# Designing a minibinder against an InsA zinc ribbon protein

A tryptophan juts from a helix of the target, a bacterial InsA N-terminal zinc ribbon domain-containing protein. Leucines follow it along the helix, while the target's strands and loops carry several arginines.

The target's sequence: MLTCPSCKATHIVKYGKTRTGTQNYKCRECGRRFVEQPTKKYISQETWAQVDKLLKEKLSLRGIARVTGISGTWLQHYVNGLYAQQRL

The starting minibinder, 94 residues long: SRAEENMRKMERIMEAVSARNFDEAFRLIDELEASNPGEAALFYLMRVLFDLTRALDEGDEDQADFALEKLRGIAEADPDMKELYEFFKRLVNQ

Predicted starting complex, target first:
Amino acid sequence: MLTCPSCKATHIVKYGKTRTGTQNYKCRECGRRFVEQPTKKYISQETWAQVDKLLKEKLSLRGIARVTGISGTWLQHYVNGLYAQQRL
Amino acid sequence: SRAEENMRKMERIMEAVSARNFDEAFRLIDELEASNPGEAALFYLMRVLFDLTRALDEGDEDQADFALEKLRGIAEADPDMKELYEFFKRLVNQ
Repeated sequence: MLTCPSCKATHIVKYGKTRTGTQNYKCRECGRRFVEQPTKKYISQETWAQVDKLLKEKLSLRGIARVTGISGTWLQHYVNGLYAQQRL
Repeated sequence: SRAEENMRKMERIMEAVSARNFDEAFRLIDELEASNPGEAALFYLMRVLFDLTRALDEGDEDQADFALEKLRGIAEADPDMKELYEFFKRLVNQ
């Protein structure tokens, strides 16, 4: 029986396919999207800590700059281009 | 002030990610974006990074590849993101 990996509910629907053709699912109870059998090993706790630290470093600095008015104009121009081409 | 409120929300977002509560993180991003409509680039970046992090945490190779390709596009436009892209590229490909 297919269950949501996050909330364990069974109200699961097919939700298109991944880029490689693997069936994607969505939990109707919590909105989690997932594949039934992921093809890659989970990362280690040590690697998770590295990811968490790097995200905090990069996003805290950039987030503070953005919300305090310091400009990141290269990324803004790129994202504006994606919206104009409807490529998100 | 608006700046103080935004900073507190950013802290809550990062706390949610650290706790692997990605649904809460995305909900808070939506709220922050609603209050800051001129910052689309920041919110696109945050969503890409958190999609990628979630996919790696869940072992979802296809979603990780999808998010990594978006991050490649970001890194081509923003040199400050190249280190982050190379880091995640190694994780996805290990």

At the outset, the binder's third and fifth helices lay hydrophobic side chains against the target's Trp48, Val51, Leu55 and Leu59, and its fourth reaches the loop holding Arg19. All structures and outcomes here are computed rather than measured, so real binding may differ.

1. Does changing glutamate 69 to leucine and leucine 91 to isoleucine give the target a stronger partner? Binder Glu69 grazes the target's Arg19, and Leu91, in the fifth helix, rests on Thr47. No, the predicted partner is equivalent, and the starting design stays. Ile91 keeps the same contact, as suits a similar side chain, while Leu69 makes no lasting one.

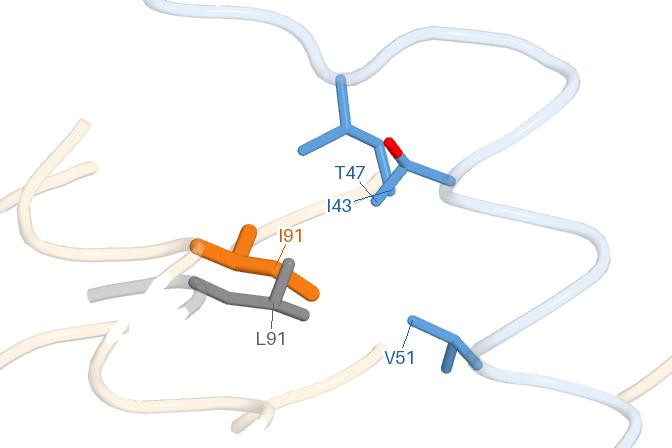
Leucine 91 to isoleucine near the target's Ile43, Thr47 and Val51, with the old side chain gray, the new one orange and target residues blue. Only one of the repeated predictions is pictured each time, with dashes for its possible hydrogen bonds; the discussion ignores those that don't recur across predictions.

2. How does binding respond to changing aspartate 57 to phenylalanine and aspartate 65 to glutamate? Binder Asp57, in the third helix, lies against the target's Trp48, and Asp65, in the fourth, brushes Arg19. Predicted binding improves, and both substitutions are carried forward. Phe57 packs against Trp48, and Glu65 forms a salt bridge with Arg19. An aromatic neighbour probably suits tryptophan, and the longer acid reaches farther, but their contributions cannot be separated.

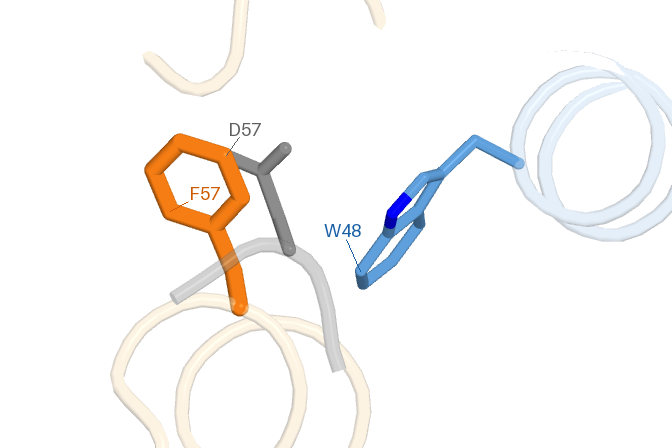
Aspartate 57 to phenylalanine beside the target's Trp48.

3. Does affinity improve on changing leucine 42 to glutamate and glutamate 61 to isoleucine? Binder Leu42, in the third helix, touches the target's Arg66, and Glu61, in the fourth, hydrogen-bonds to Thr20. No, computed affinity is steady, and neither is kept. The binder shifts, with Glu42 pairing with the target's Arg62 and Arg66 and Ile61 bonding backbone to backbone with Thr39. Contacts lost elsewhere may cancel these gains.

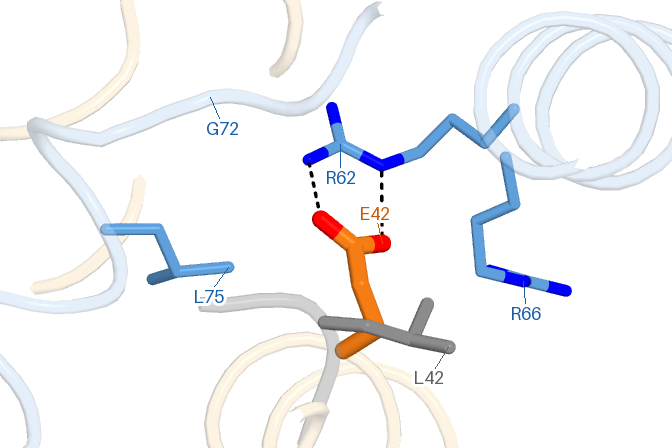
Leucine 42 to glutamate among the target's Arg62, Arg66 and Leu75.

4. True or false: changing aspartate 80 to glycine boosts affinity? This fifth-helix residue forms salt bridges with the target's Lys58 and Arg62. False; predicted affinity stays level, and Asp80 remains. Glycine gives up the bridges but preserves a backbone hydrogen bond to Lys58, suggesting that the side chain adds little here.

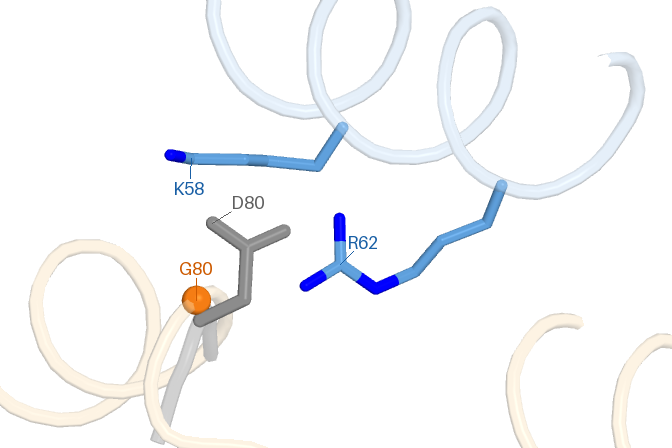
Aspartate 80 to glycine beside the target's Lys58 and Arg62.

5. Does changing glutamate 39 to arginine make a stronger partner than the best design so far? Glu39 sits in a binder loop, against the target's Arg66. No, the modelled partner is equivalent and is set aside. Arg39 still leans on Arg66 and adds a hydrogen bond to its backbone. Since either charge serves, this contact probably depends little on charge.

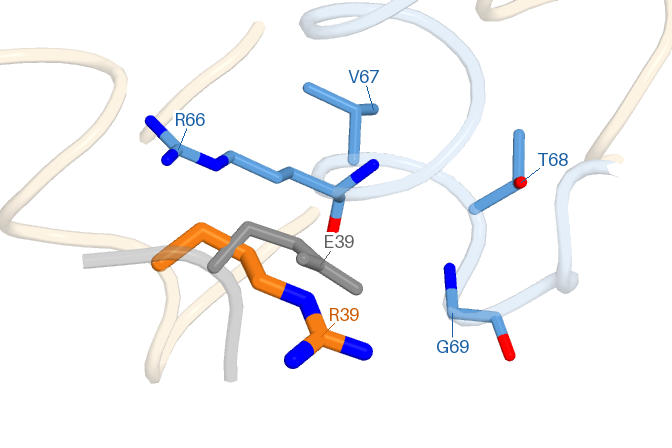
Glutamate 39 to arginine near the target's Arg66, Val67 and Thr68.

6. What comes of changing aspartate 62 to glutamate and glutamine 63 to valine? In the binder's fourth helix, Asp62 forms a salt bridge with the target's Arg19, and Gln63 skims Arg33. Predicted binding is unchanged, so neither is adopted. Glu62 pairs with Arg33 instead, and Val63 finds no stable partner. Trading one arginine for another may be an even exchange.

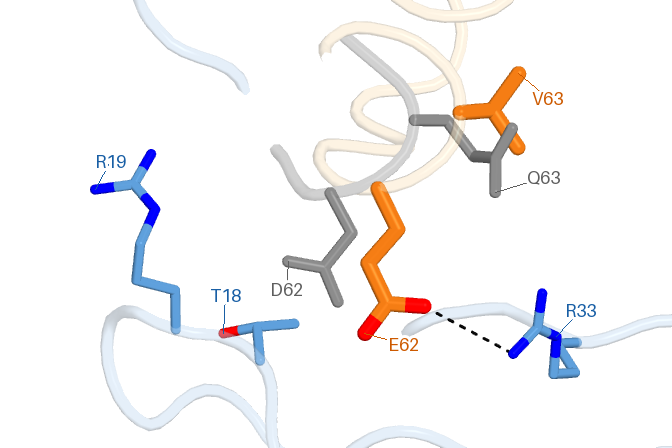
Aspartate 62 to glutamate and glutamine 63 to valine, with the target's Thr18, Arg19 and Arg33.

7. Is affinity improved by changing glutamate 58 to valine and aspartate 80 to glutamate? Binder Glu58, in the third helix, pairs with the target's Arg32, and Asp80 with Lys58 and Arg62. No, expected affinity holds steady, and the variant is dropped. Val58 loses touch with the target, while Glu80 retains the Arg62 bridge and the backbone bond to Lys58. The missing salt bridges seem dispensable, perhaps because water competes for those charges.

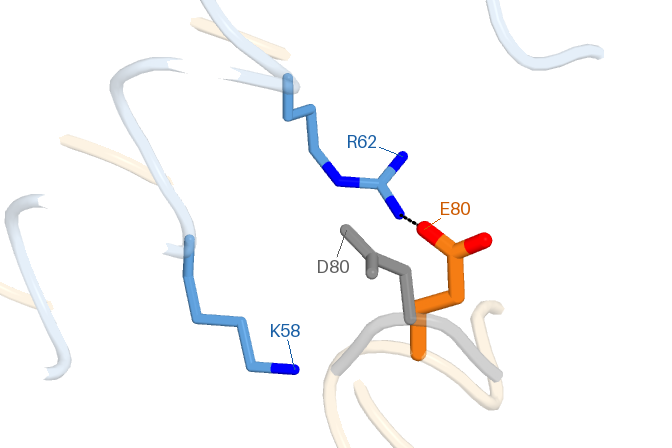
Aspartate 80 to glutamate beside the target's Lys58 and Arg62.

8. True or false: changing glutamate 65 to alanine raises affinity? Binder Glu65 holds a salt bridge to the target's Arg19. False; computed affinity stays level, and Glu65 is retained. Alanine scarcely reaches Arg19, so the bridge appears inessential in this design. That hints that Phe57 mattered more in variant 2.

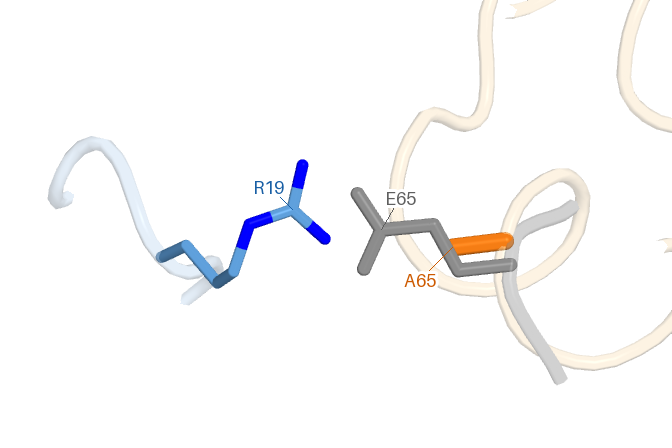
Glutamate 65 to alanine beside the target's Arg19.

9. Does the target get a stronger partner from changing aspartate 62 to alanine? Binder Asp62 lies against the target's Arg19 and pairs with its charge. Yes, the predicted partner is far stronger and becomes the best design so far. Ala62 nestles against the target's strand residues Asn24, Arg33 and Phe34. Elsewhere, binder Asn6 and Asn36 meet the target's Ile64 and binder Met7 meets Ala65, while packing against Arg66 is lost. A small, uncharged side chain probably fits where an acid cannot, letting the whole binder settle differently.

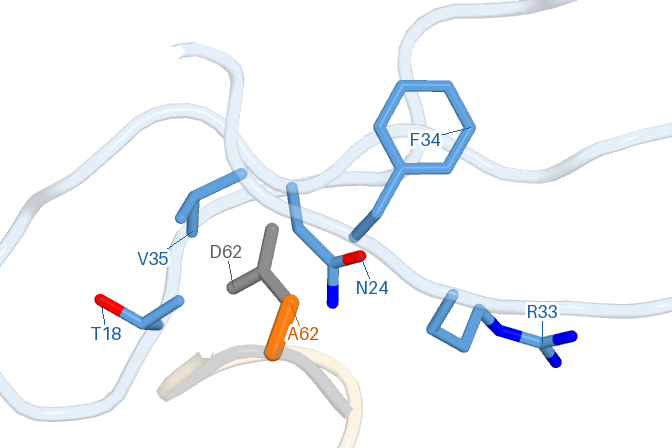
Aspartate 62 to alanine near the target's Asn24, Arg33 and Phe34, with the old binder overlaid on the new pose.

10. How does binding fare on changing aspartate 78 to glycine? From a binder loop, Asp78 forms a salt bridge with the target's Arg62 and touches Ser71. Predicted binding is severely impaired, so Asp78 stays. Gly78 makes no lasting contact, and some packing on the target's Ile64 and Ala65 disappears. The acid may anchor this loop, though glycine's flexibility could also be responsible.

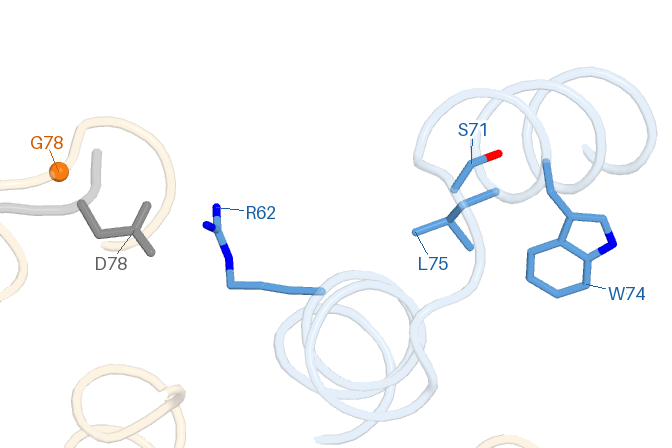
Aspartate 78 to glycine near the target's Arg62, Ser71 and Trp74.

11. Does changing methionine 14 to phenylalanine and glutamate 61 to leucine improve affinity? Binder Met14, in the first helix, rests on the target's Leu55 and Lys56, while Glu61 hydrogen-bonds to Thr18 and Thr20. No, modelled affinity drops sharply, and both are discarded. Phe14 touches the target's Lys56 and Leu59, and Leu61 moves to Lys41. Lost hydrogen bonds or the bulkier ring could each unseat the binder.

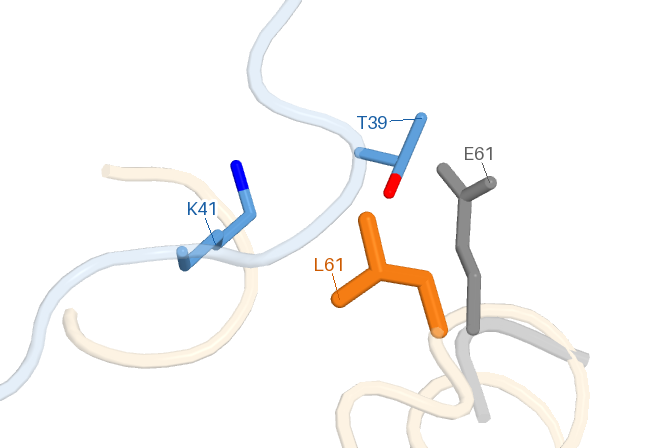
Glutamate 61 to leucine near the target's Thr39 and Lys41, with the old binder overlaid on the new pose.

12. True or false: changing valine 92 to glutamine boosts affinity? Near the end of the binder's fifth helix, Val92 hydrogen-bonds through its backbone to the target's Lys41. False; predicted affinity goes down, and Val92 remains. Gln92 only grazes Lys41, and contacts with the target's Ile64 and Ala65 are lost. Glutamine has the same backbone, so the contacts leave the cause unclear.

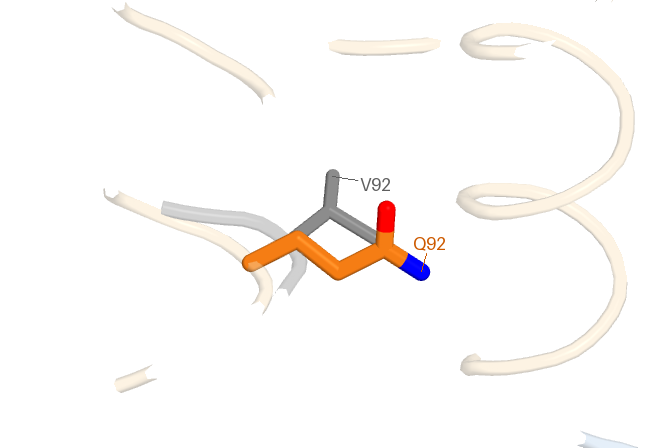
Valine 92 to glutamine, with no target residue close enough to draw.

13. Does changing arginine 12 to glutamate and phenylalanine 57 to aspartate yield a stronger partner? Binder Arg12, in the first helix, has no regular target contact, while Phe57 lies on the target's Trp48. No, the computed partner is weaker and is not kept. Asp57 still touches Trp48, but packing on the target's Ile64 and Ala65 thins. This fits a preference for an aromatic ring at 57, although the charge reversal at 12 may contribute.

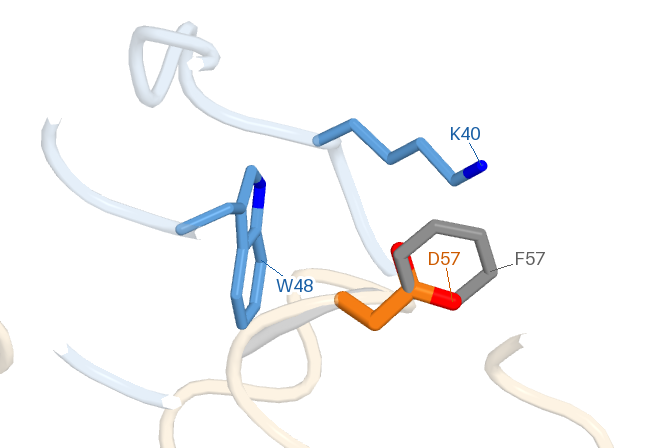
Phenylalanine 57 to aspartate near the target's Lys40 and Trp48.

14. What happens to binding on changing alanine 62 to glutamate? Binder Ala62 sits against the target's Asn24, Arg33 and Phe34. Predicted binding is greatly impaired, and alanine stays. Glu62 finds no steady partner, and binder Gly59 loses its backbone bond to the target's Thr39. Both acids have now fared far worse than alanine, suggesting that this spot has little tolerance for bulk or negative charge.

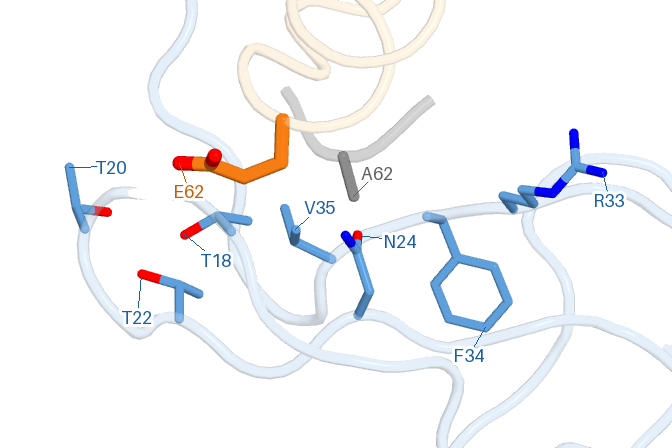
Alanine 62 to glutamate near the target's Asn24, Arg33 and Phe34.

15. Would changing methionine 10 to glutamate improve affinity? Met10, in the binder's first helix, touches the target's Leu59. No, expected affinity is steady, and Met10 is retained. Glu10 lies against the target's Gly63 and hydrogen-bonds to the backbone of Ile64, which may offset the lost hydrophobic contact.

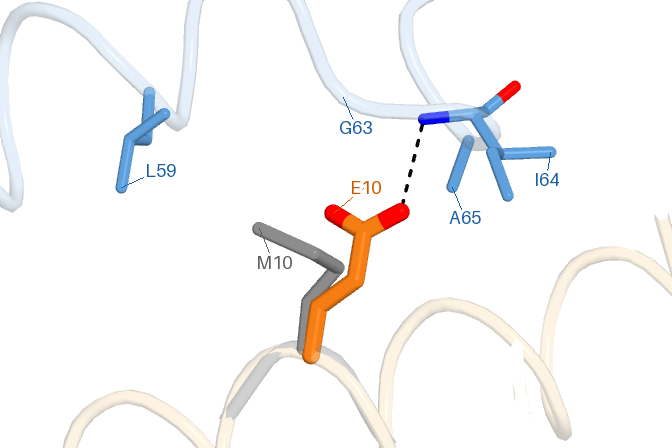
Methionine 10 to glutamate near the target's Leu59, Gly63 and Ile64.

16. True or false: changing tyrosine 44 to leucine and glutamate 65 to aspartate raises affinity? Binder Tyr44, in the third helix, covers the target's Val79 and Leu82, while Glu65 now rests on Thr18 and Arg19 and bonds to the latter's backbone. False; predicted affinity falls steeply, and neither is kept. Leu44 makes no stable contact, and Asp65 hardly reaches its neighbours. Both side chains may be too short, but either could account for the loss.

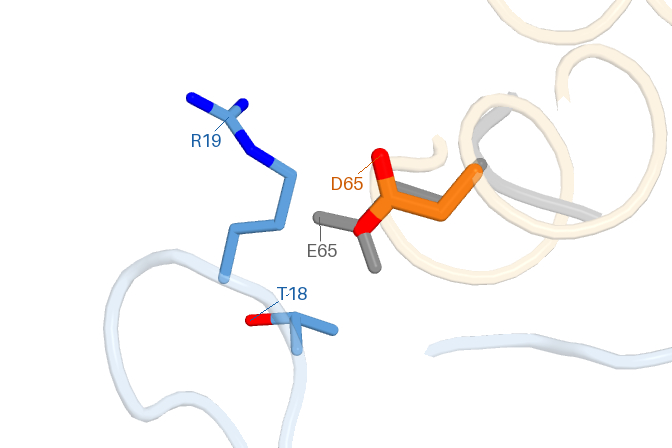
Glutamate 65 to aspartate beside the target's Thr18 and Arg19.

17. Does changing phenylalanine 50 to methionine give the target a stronger partner? Phe50, in the binder's third helix, presses on the target's Leu59. No, the modelled partner is far weaker, and Phe50 stays. Met50 only brushes Leu59, and binder Leu42 and Leu45 lose the target's Ile64 and Leu75, respectively. The rigid ring probably supports the surrounding packing better than a flexible chain does.

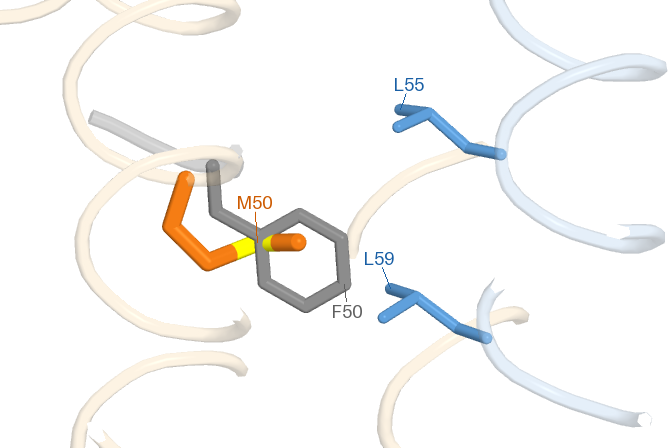
Phenylalanine 50 to methionine beside the target's Leu55 and Leu59.

The best design overall is variant 9, predicted to bind far better than the start, with a confidently modelled interface. It carries aspartate 57 to phenylalanine, aspartate 62 to alanine and aspartate 65 to glutamate.

Its sequence: SRAEENMRKMERIMEAVSARNFDEAFRLIDELEASNPGEAALFYLMRVLFDLTRALFEGDEAQAEFALEKLRGIAEADPDMKELYEFFKRLVNQ

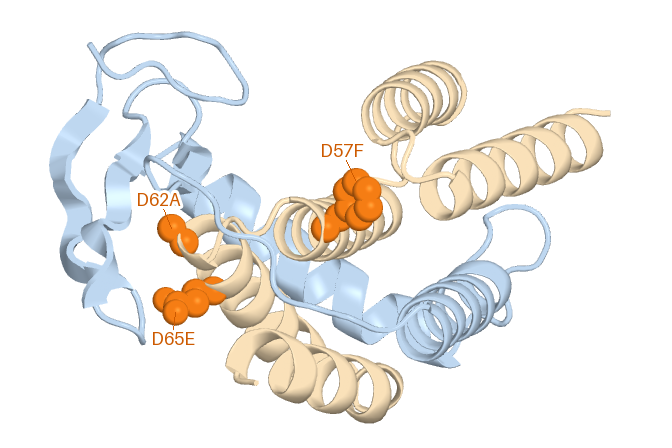
The final complex, with the target pale blue, the binder pale orange and side chains that differ from the start as orange spheres.

The predictions favor a binder that engages both the target's strands and its helices. The clearest preference is for small, uncharged alanine at binder position 62, against the target's Asn24, Arg33 and Phe34. Single substitutions also support keeping binder Phe50 on the target's Leu59, Asp78 paired with its Arg62, and Val92 beside its Lys41. Paired substitutions point less firmly to aromatic rings at 57, for the target's Trp48, and at 44, for its Val79 and Leu82, along with methionine at 14 and glutamates at 61 and 65 facing its Thr18 to Thr20 stretch.

The predictions argue against an acid at 62, glycine at 78, methionine at 50 and glutamine at 92. Extra salt bridges are no sure gain, since several come and go with little computed effect. What seems to count is how the whole binder sits: every variant predicted to weaken the final design also loses the contact between binder Asn36 and the target's Ile64.